# Mutating a minibinder against a bacterial nucleotidyl transferase domain

The target was a bacterial protein containing a polymerase nucleotidyl transferase domain.

Target sequence: MSTIEEGLRIILQSRAEEIRTRFHVRSLSVFGSAVKGLATAESDIDILVHFSQTPGIFEFLRLKQYLEDLLGKPVDLVTEGALKKQLREGILREAVRVS

The site combined a hydrophobic helical patch (I57, F58, F60, L61), a strand (V75 to V78) carrying the acidic D76, and flanking segments at T54 to G56 and T79 to A82. The binder, 94 residues long, met it with its first two helices.

Starting binder: SARARLIRQIKRYQPYMADEVDKIIEEYQKAIEEGDEEEEEKKLSKAKNQLKDFKGDIKGLKEFVKDNNIEKELKDTIKAMEKLAKKLEKAINQ

A model of the two together, with the target as the first chain:
């Protein structure tokens, strides 16, 4: 587990109850460069979200902004349905749950 | 850039919405096919509520893109979302 990945988990866990209840989030997972150890200071953090309740577009954007404010880095927020089918299995396998 | 990231994030909502619309329609149609009147009422109510929310979101998004000078970049995305809302509406009205 990368140092970046561990840091993200600590920060996200500190707000886990708010994330779960306010934003109706079932889980947050990190994938992409942060998991592969290729992330830089300028890299977006790729986050896979599963919701317990369907958000609207603005709720979706508010969660993105909340996570960016919390993590201090740009966040690319993605749902499973938004993943291309060809890539979905691989991304789900590599994703590491952080909240 | 912050502008490009915002545009990209809005565009990513559309395939999520497509998946949600398909799930709602499938669940409603399954309840109809199985003859479960209680489940059919529940799924229809869910579908109607979600349609209302999607329509409000599309209206709000149209104003948002104008206010943020990103209307051109999101014109096709908004059209796709309108088509999805219409797809859900047609399924409810059948």
């Amino acid at each position: 587990m990368s140092t970046i990945e561990e840091g993200l988990r600590i920060i996200l866990q500190s707000r886990a109850e708010e994330i779960r209840t306010r934003f109706h989030v079932r889980s947050l997972s990190v994938f992409g460069s942060a998991v592969k150890g290729l992330a830089t200071a300028e890299s977006d953090i790729d986050i896979l979200v599963h919701f317990s309740q369907t958000p609207g577009i603005f709720e979706f954007l508010r969660l993105k902004q909340y996570l960016e404010d919390l993590l201090g880095k740009p966040v690319d927020l993605v749902t499973e349905g938004a993943l291309k089918k060809q890539l979905r299995e691989g991304i789900l396998r590599e994703a590491v749950r952080v909240s | 850039s912050a502008r490009a990231r915002l545009i990209r994030q809005i565009k990513r909502y559309q395939p999520y919405m497509a998946d949600e619309v398909d799930k709602i329609i499938e669940e409603y149609q399954k309840a109809i096919e199985e003859g479960d009147e209680e489940e059919e009422e529940k799924k229809l109510s869910k579908a109607k509520n979600q349609l209302k929310d999607f329509k409000g979101d599309i209206k709000g998004l149209k104003e948002f893109v104008k206010d943020n000078n990103i209307e051109k970049e999101l014109k096709d995305t908004i059209k796709a979302m309108e088509k999805l809302a219409k797809k859900l509406e047609k399924a409810i009205n059948q």

Nothing was measured in the lab: every structure and effect described here was computed.

## 1. Q9L and R12L

In the binder's first helix, Q9 lay against target F60, L61 and K64 and hydrogen-bonded to the L77 backbone, while R12 paired with D76 and touched V78. With both changed to leucine, the binder was predicted to stick less well than the starting design. L9 kept only L61 and K64, and L12 merely grazed the target. Losing both polar links to the strand probably contributed.

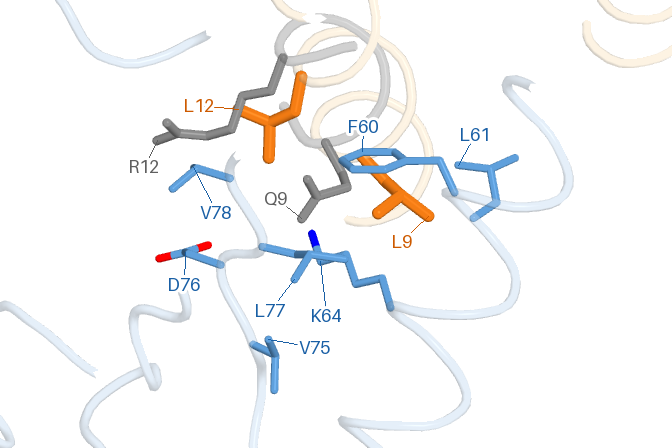
Q9L and R12L near target F60, L61, K64, D76 and L77, with old side chains gray, new ones orange and target residues blue. These views use one predicted model apiece and draw its polar contacts as dashes; only those that persist from model to model count as bonds in the text.

## 2. Y13Q

Binder Y13 hydrogen-bonded to the target's P55 backbone and rested on G56, I57 and F60. Glutamine here greatly destabilized the modelled complex. No reliable pose emerged, suggesting that the aromatic ring was an anchor.

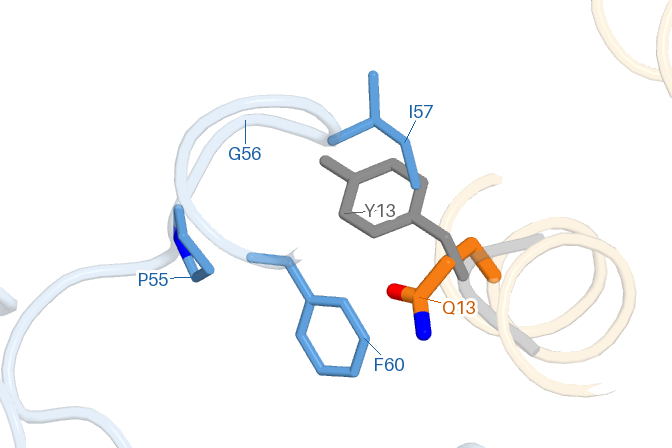
Y13Q beside target P55, G56, I57 and F60.

## 3. K55R

K55, in the binder's second helix, had no lasting contact with the target. The predicted effect of arginine on binding was neutral. R55 also stayed clear of the target and kept the positive charge, so the starting design was retained.

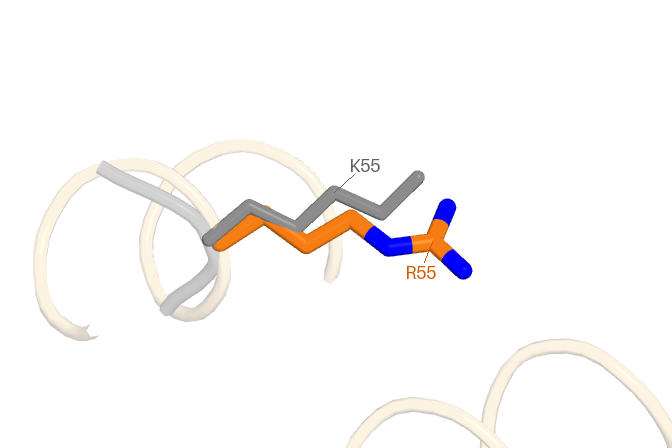
K55R, with no target residue close enough to draw.

## 4. R12N and D19E

Binder R12 formed the salt bridge with target D76, and D19 rested on G81. The double mutant was a comparable predicted hit to the starting design and was not kept. N12 hydrogen-bonded to D76, while E19 only brushed G81. A neutral polar link apparently could stand in for the salt bridge.

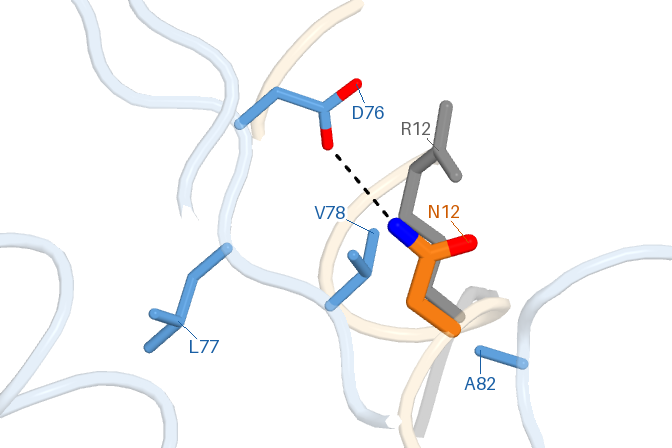
R12N near target D76, L77, V78 and A82.

## 5. R12H, D19T, E20Q and K55R

This mutant changed binder R12 (on target D76 and V78), D19 (on G81), E20 (hydrogen-bonded to T54) and the noncontacting K55. Its predicted interface was better, making it the best design so far, and all four mutations were carried forward. H12 gave up D76, packed against V78 and A82, and hydrogen-bonded to the T79 backbone. T19 and Q20 preserved the earlier contacts, and R55 made none. Histidine's compact, polar ring offered a plausible explanation, although it was not tested alone.

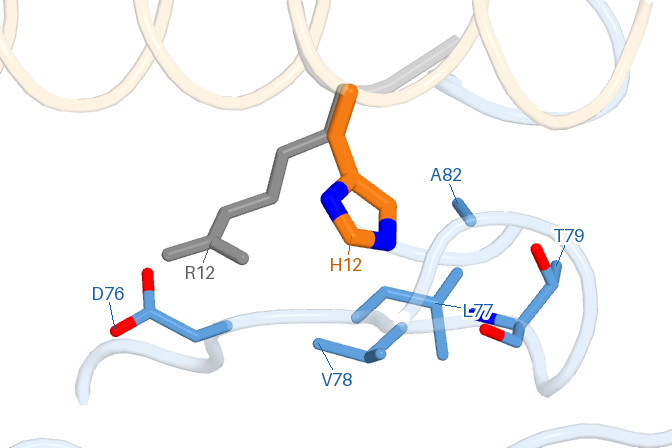
R12H near target D76, V78, T79 and A82.

## 6. Y16F, Q20R, D57S and G60R

Binder Y16 covered target T54, P55 and T79, and Q20 bonded to T54. In the second helix, D57 touched G56 and I57 and hydrogen-bonded to the I57 backbone, while G60 skimmed F58. The mutant was predicted to bind less well than the best design so far. F16 added F51, R20 held T54, R60 reached F58 and binder I10 gained I57, but S57 lost the hydrogen bond. Aspartate suits the exposed backbone amides at a helix start, so that loss may have outweighed the added packing.

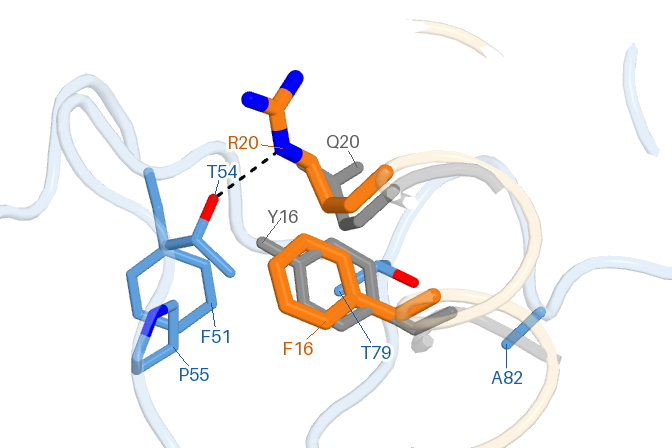
Y16F and Q20R near target F51, T54, P55 and T79.

## 7. H12N, Y13F, Y16F and Q20K

Binder H12, Y13 and Q20 hydrogen-bonded to target T79, P55 and T54, respectively, and Y16 lay across all three. Changing the four together sharply destabilized the predicted complex. Both phenylalanines kept their packing, but all three hydrogen bonds disappeared, N12 hardly reached the target, and binder Q50 left T54. Packing alone seemed insufficient, though no single mutation could be blamed.

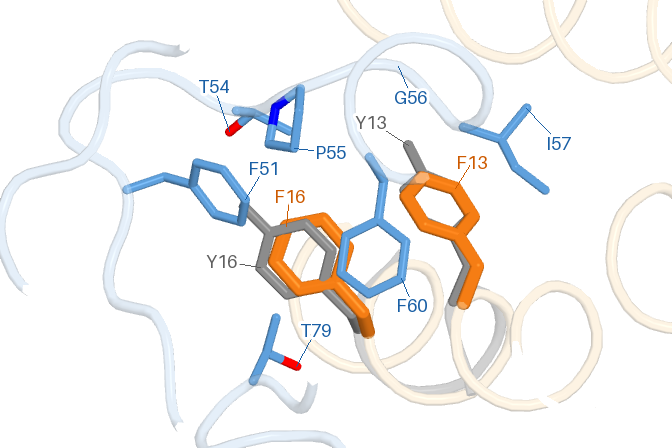
Y13F and Y16F near target T54, P55, I57, F60 and T79.

## 8. I10F

Binder I10 sat against target L61 in the hydrophobic patch. The computed effect of phenylalanine was strongly unfavorable. F10 touched I57 and F58 as well as L61, and binder M81 gained I57. These extra contacts did not explain the result, though the larger ring may have disturbed the fit.

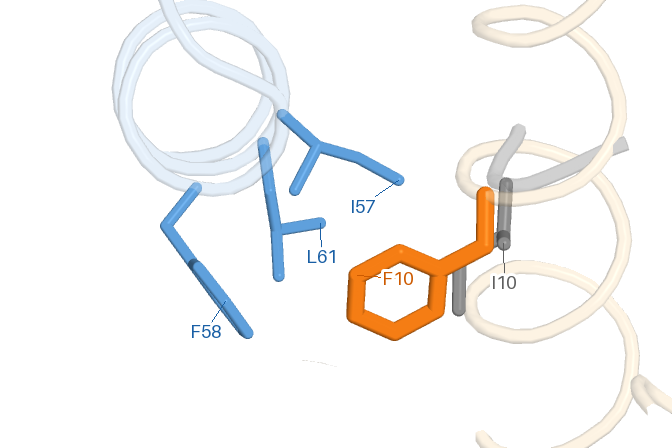
I10F against target I57, F58 and L61.

## 9. I10L and Y16W

Binder I10 contacted target L61, and Y16 contacted T54, P55 and T79. This mutant was a much weaker predicted hit than the best design so far. L10 and the binder's own L61 both gained target I57, while W16 kept the tyrosine's partners. The contacts gave no clear cause; altered shape at either position could have been responsible.

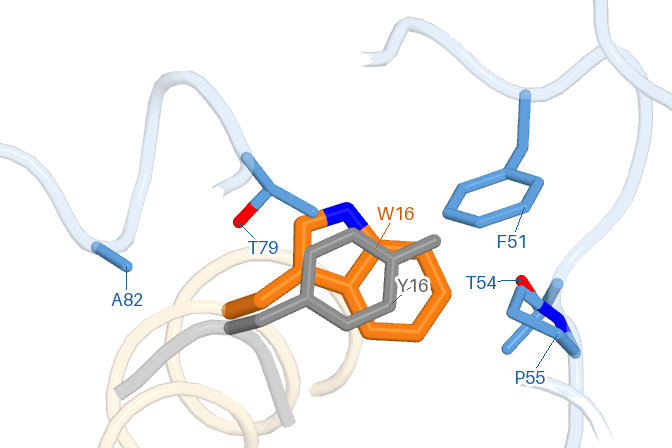
Y16W near target F51, T54, P55 and T79.

## 10. R8Y and Q9M

Binder R8 formed salt bridges with target D44 and D76, and Q9 bridged the hydrophobic patch and the L77 backbone. The mutant's predicted interface was about equal to that of the best design so far, and it was not kept. Y8 made no persistent contact. M9 lost L61 and the hydrogen bond but retained F60, K64 and L77, while binder H12 gained F60. The lost polar links seemed dispensable, or were offset by packing.

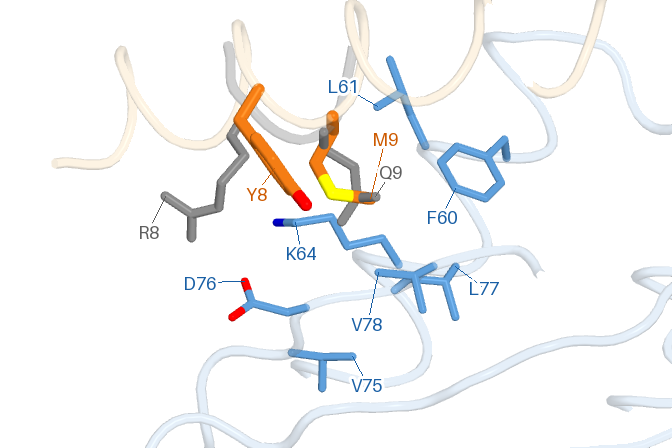
Q9M and R8Y near target F60, K64, D76 and L77.

## 11. A4E, H12N, T19V and Q29R

Binder A4 and Q29 had no steady partners, whereas H12 engaged target V78, T79 and A82, and T19 touched G81. The mutant was expected to stick less well than the best design so far. E4 and R29 stayed off the target, N12 bonded to D76 instead, V19 barely reached G81, and binder Q50 lost T54. A looser hold on the V78 to A82 segment was a likely cause.

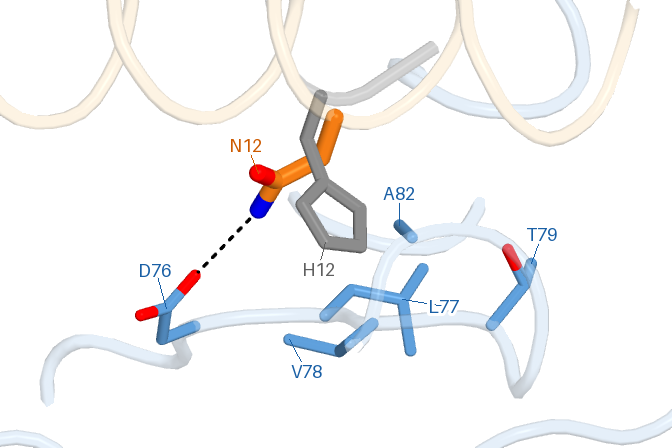
H12N near target D76, V78, T79 and A82.

## 12. Y13F

This mutation removed only the hydroxyl with which binder Y13 bonded to the target's P55 backbone. It destabilized the modelled complex. F13 still covered G56, I57 and F60, but the hydrogen bond was gone and binder H12 lost V78. The penalty was smaller than with glutamine, suggesting that both ring and hydroxyl contributed.

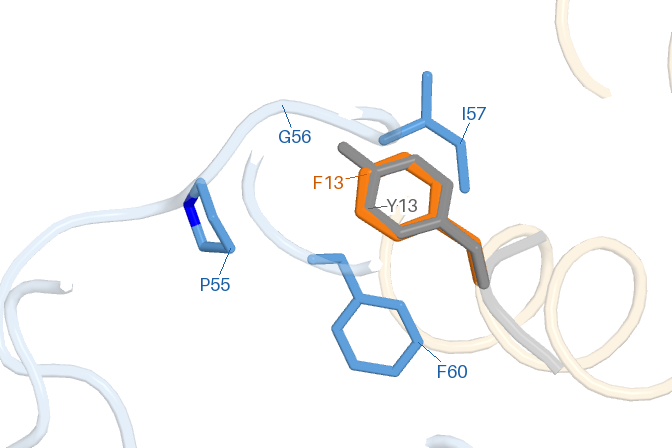
Y13F beside target P55, G56, I57 and F60.

## 13. R8F

Binder R8 paired with target D44 and D76. The predicted effect of phenylalanine was favorable, and this mutant became the best design so far. F8 lay against D76 without either salt bridge, and binder Q9 lost L61. The contacts did not readily explain the gain, although exposed salt bridges often contribute little because water competes for the charges.

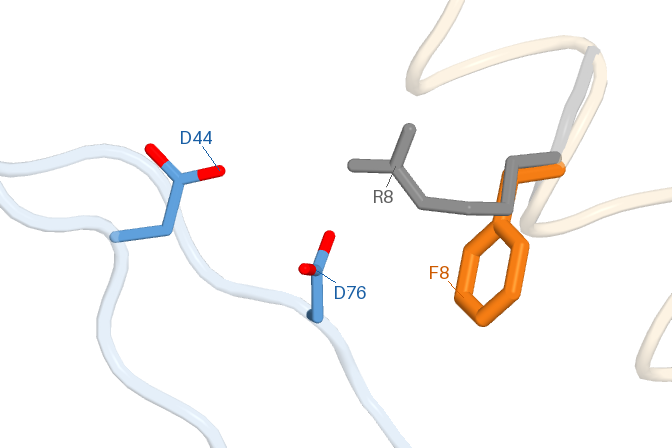
R8F near target D44 and D76.

## 14. F8I

The newly introduced binder F8 rested on target D76. With isoleucine there, the binder was a far weaker predicted hit. I8 made no stable contact and, although binder Q9 regained L61, H12 lost its hydrogen bonds to T79 and T19 left G81. The short, branched side chain may have shifted the helix; hydrophobicity alone was evidently not enough.

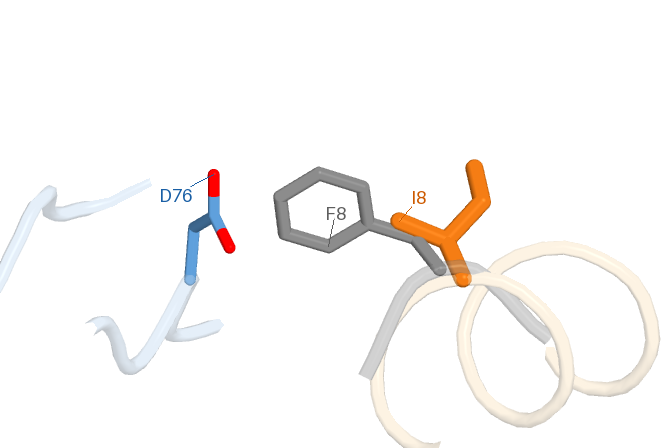
F8I near target D76.

## 15. P15A and Q20E

Binder P15 touched target A82, and Q20 hydrogen-bonded to T54; Q20E restored the starting residue. The predicted interface improved, and this mutant became the best design so far. Both positions kept their contacts, while binder F8 left D76. Removing a proline may have relaxed the helix, but the two mutations were not separated.

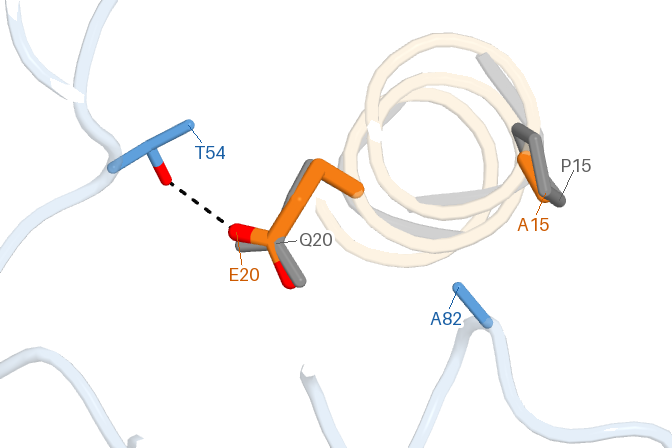
Q20E and P15A near target T54 and A82.

## 16. I10W and Y13L

Binder I10 met target L61, and Y13 spanned P55, G56, I57 and F60. The mutant was predicted to bind far less well than the best design so far. It yielded no dependable pose. Added bulk at position 10 and loss of the ring and hydroxyl at 13 both echoed earlier unfavorable changes.

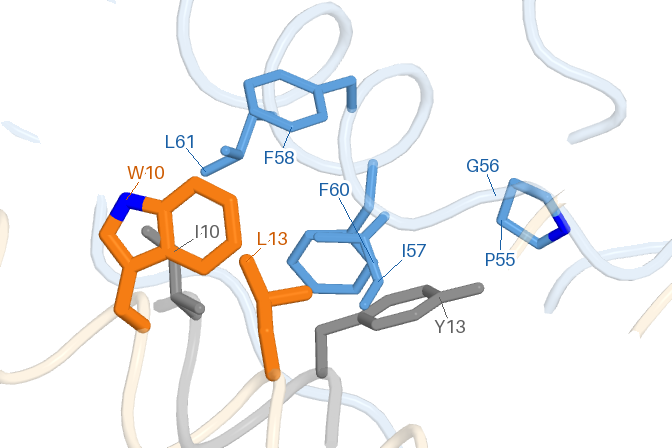
Y13L and I10W near target P55, I57, F58, F60 and L61.

## 17. F8K

Binder F8 now rested on target V78. Lysine left the modelled complex about as stable as before and was not kept. K8 formed a salt bridge with D76 and binder Q9 gained a hydrogen bond to it, while R5 lost its bridge to D44. Polar contacts apparently compensated for the ring.

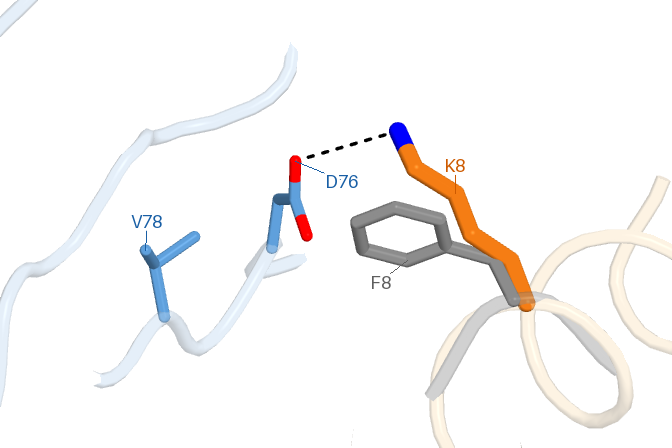
F8K near target D76 and V78.

## What the target wants from a binder

The best design overall was mutant 15, which differed from the start by R8F, R12H, P15A, D19T and K55R. Its predicted binding was far better, and its interface was modelled with confidence.

Final binder: SARARLIFQIKHYQAYMATEVDKIIEEYQKAIEEGDEEEEEKKLSKAKNQLKDFRGDIKGLKEFVKDNNIEKELKDTIKAMEKLAKKLEKAINQ

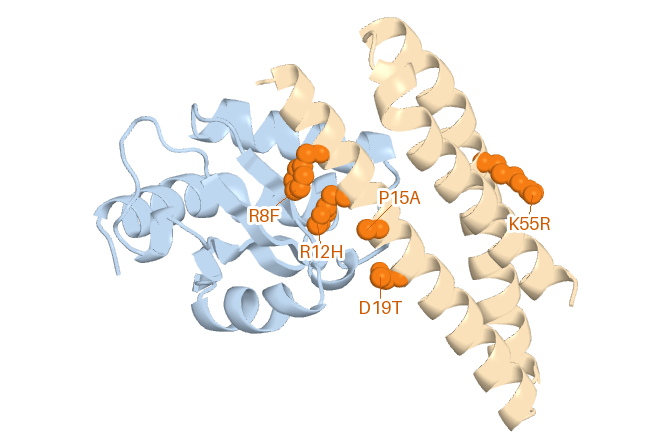
The final complex, with the target pale blue, the binder pale orange and side chains that differ from the start as orange spheres.

The predictions favored a binder helix centred on Y13, with its ring on target I57 and F60 and its hydroxyl on the P55 backbone. They also favored isoleucine at binder position 10 against target L61, and tyrosine at 16 over T54, P55 and T79, although position 16 was never changed alone. Binder Q9, H12, E20 and D57 supplied hydrogen bonds to target L77, T79, T54 and I57, with methionine tolerated at 9 alongside R8Y and glutamine serving at 20. Binder L61 and F64 covered target F58.

Phenylalanine and lysine did comparably at binder position 8, so a salt bridge there appeared optional. Histidine at 12, alanine at 15 and threonine at 19 were favored within combinations. The predictions argued against replacing Y13, enlarging I10, placing isoleucine at 8 or removing several hydrogen bonds at once, and extra hydrophobic contacts did not by themselves signal a better design.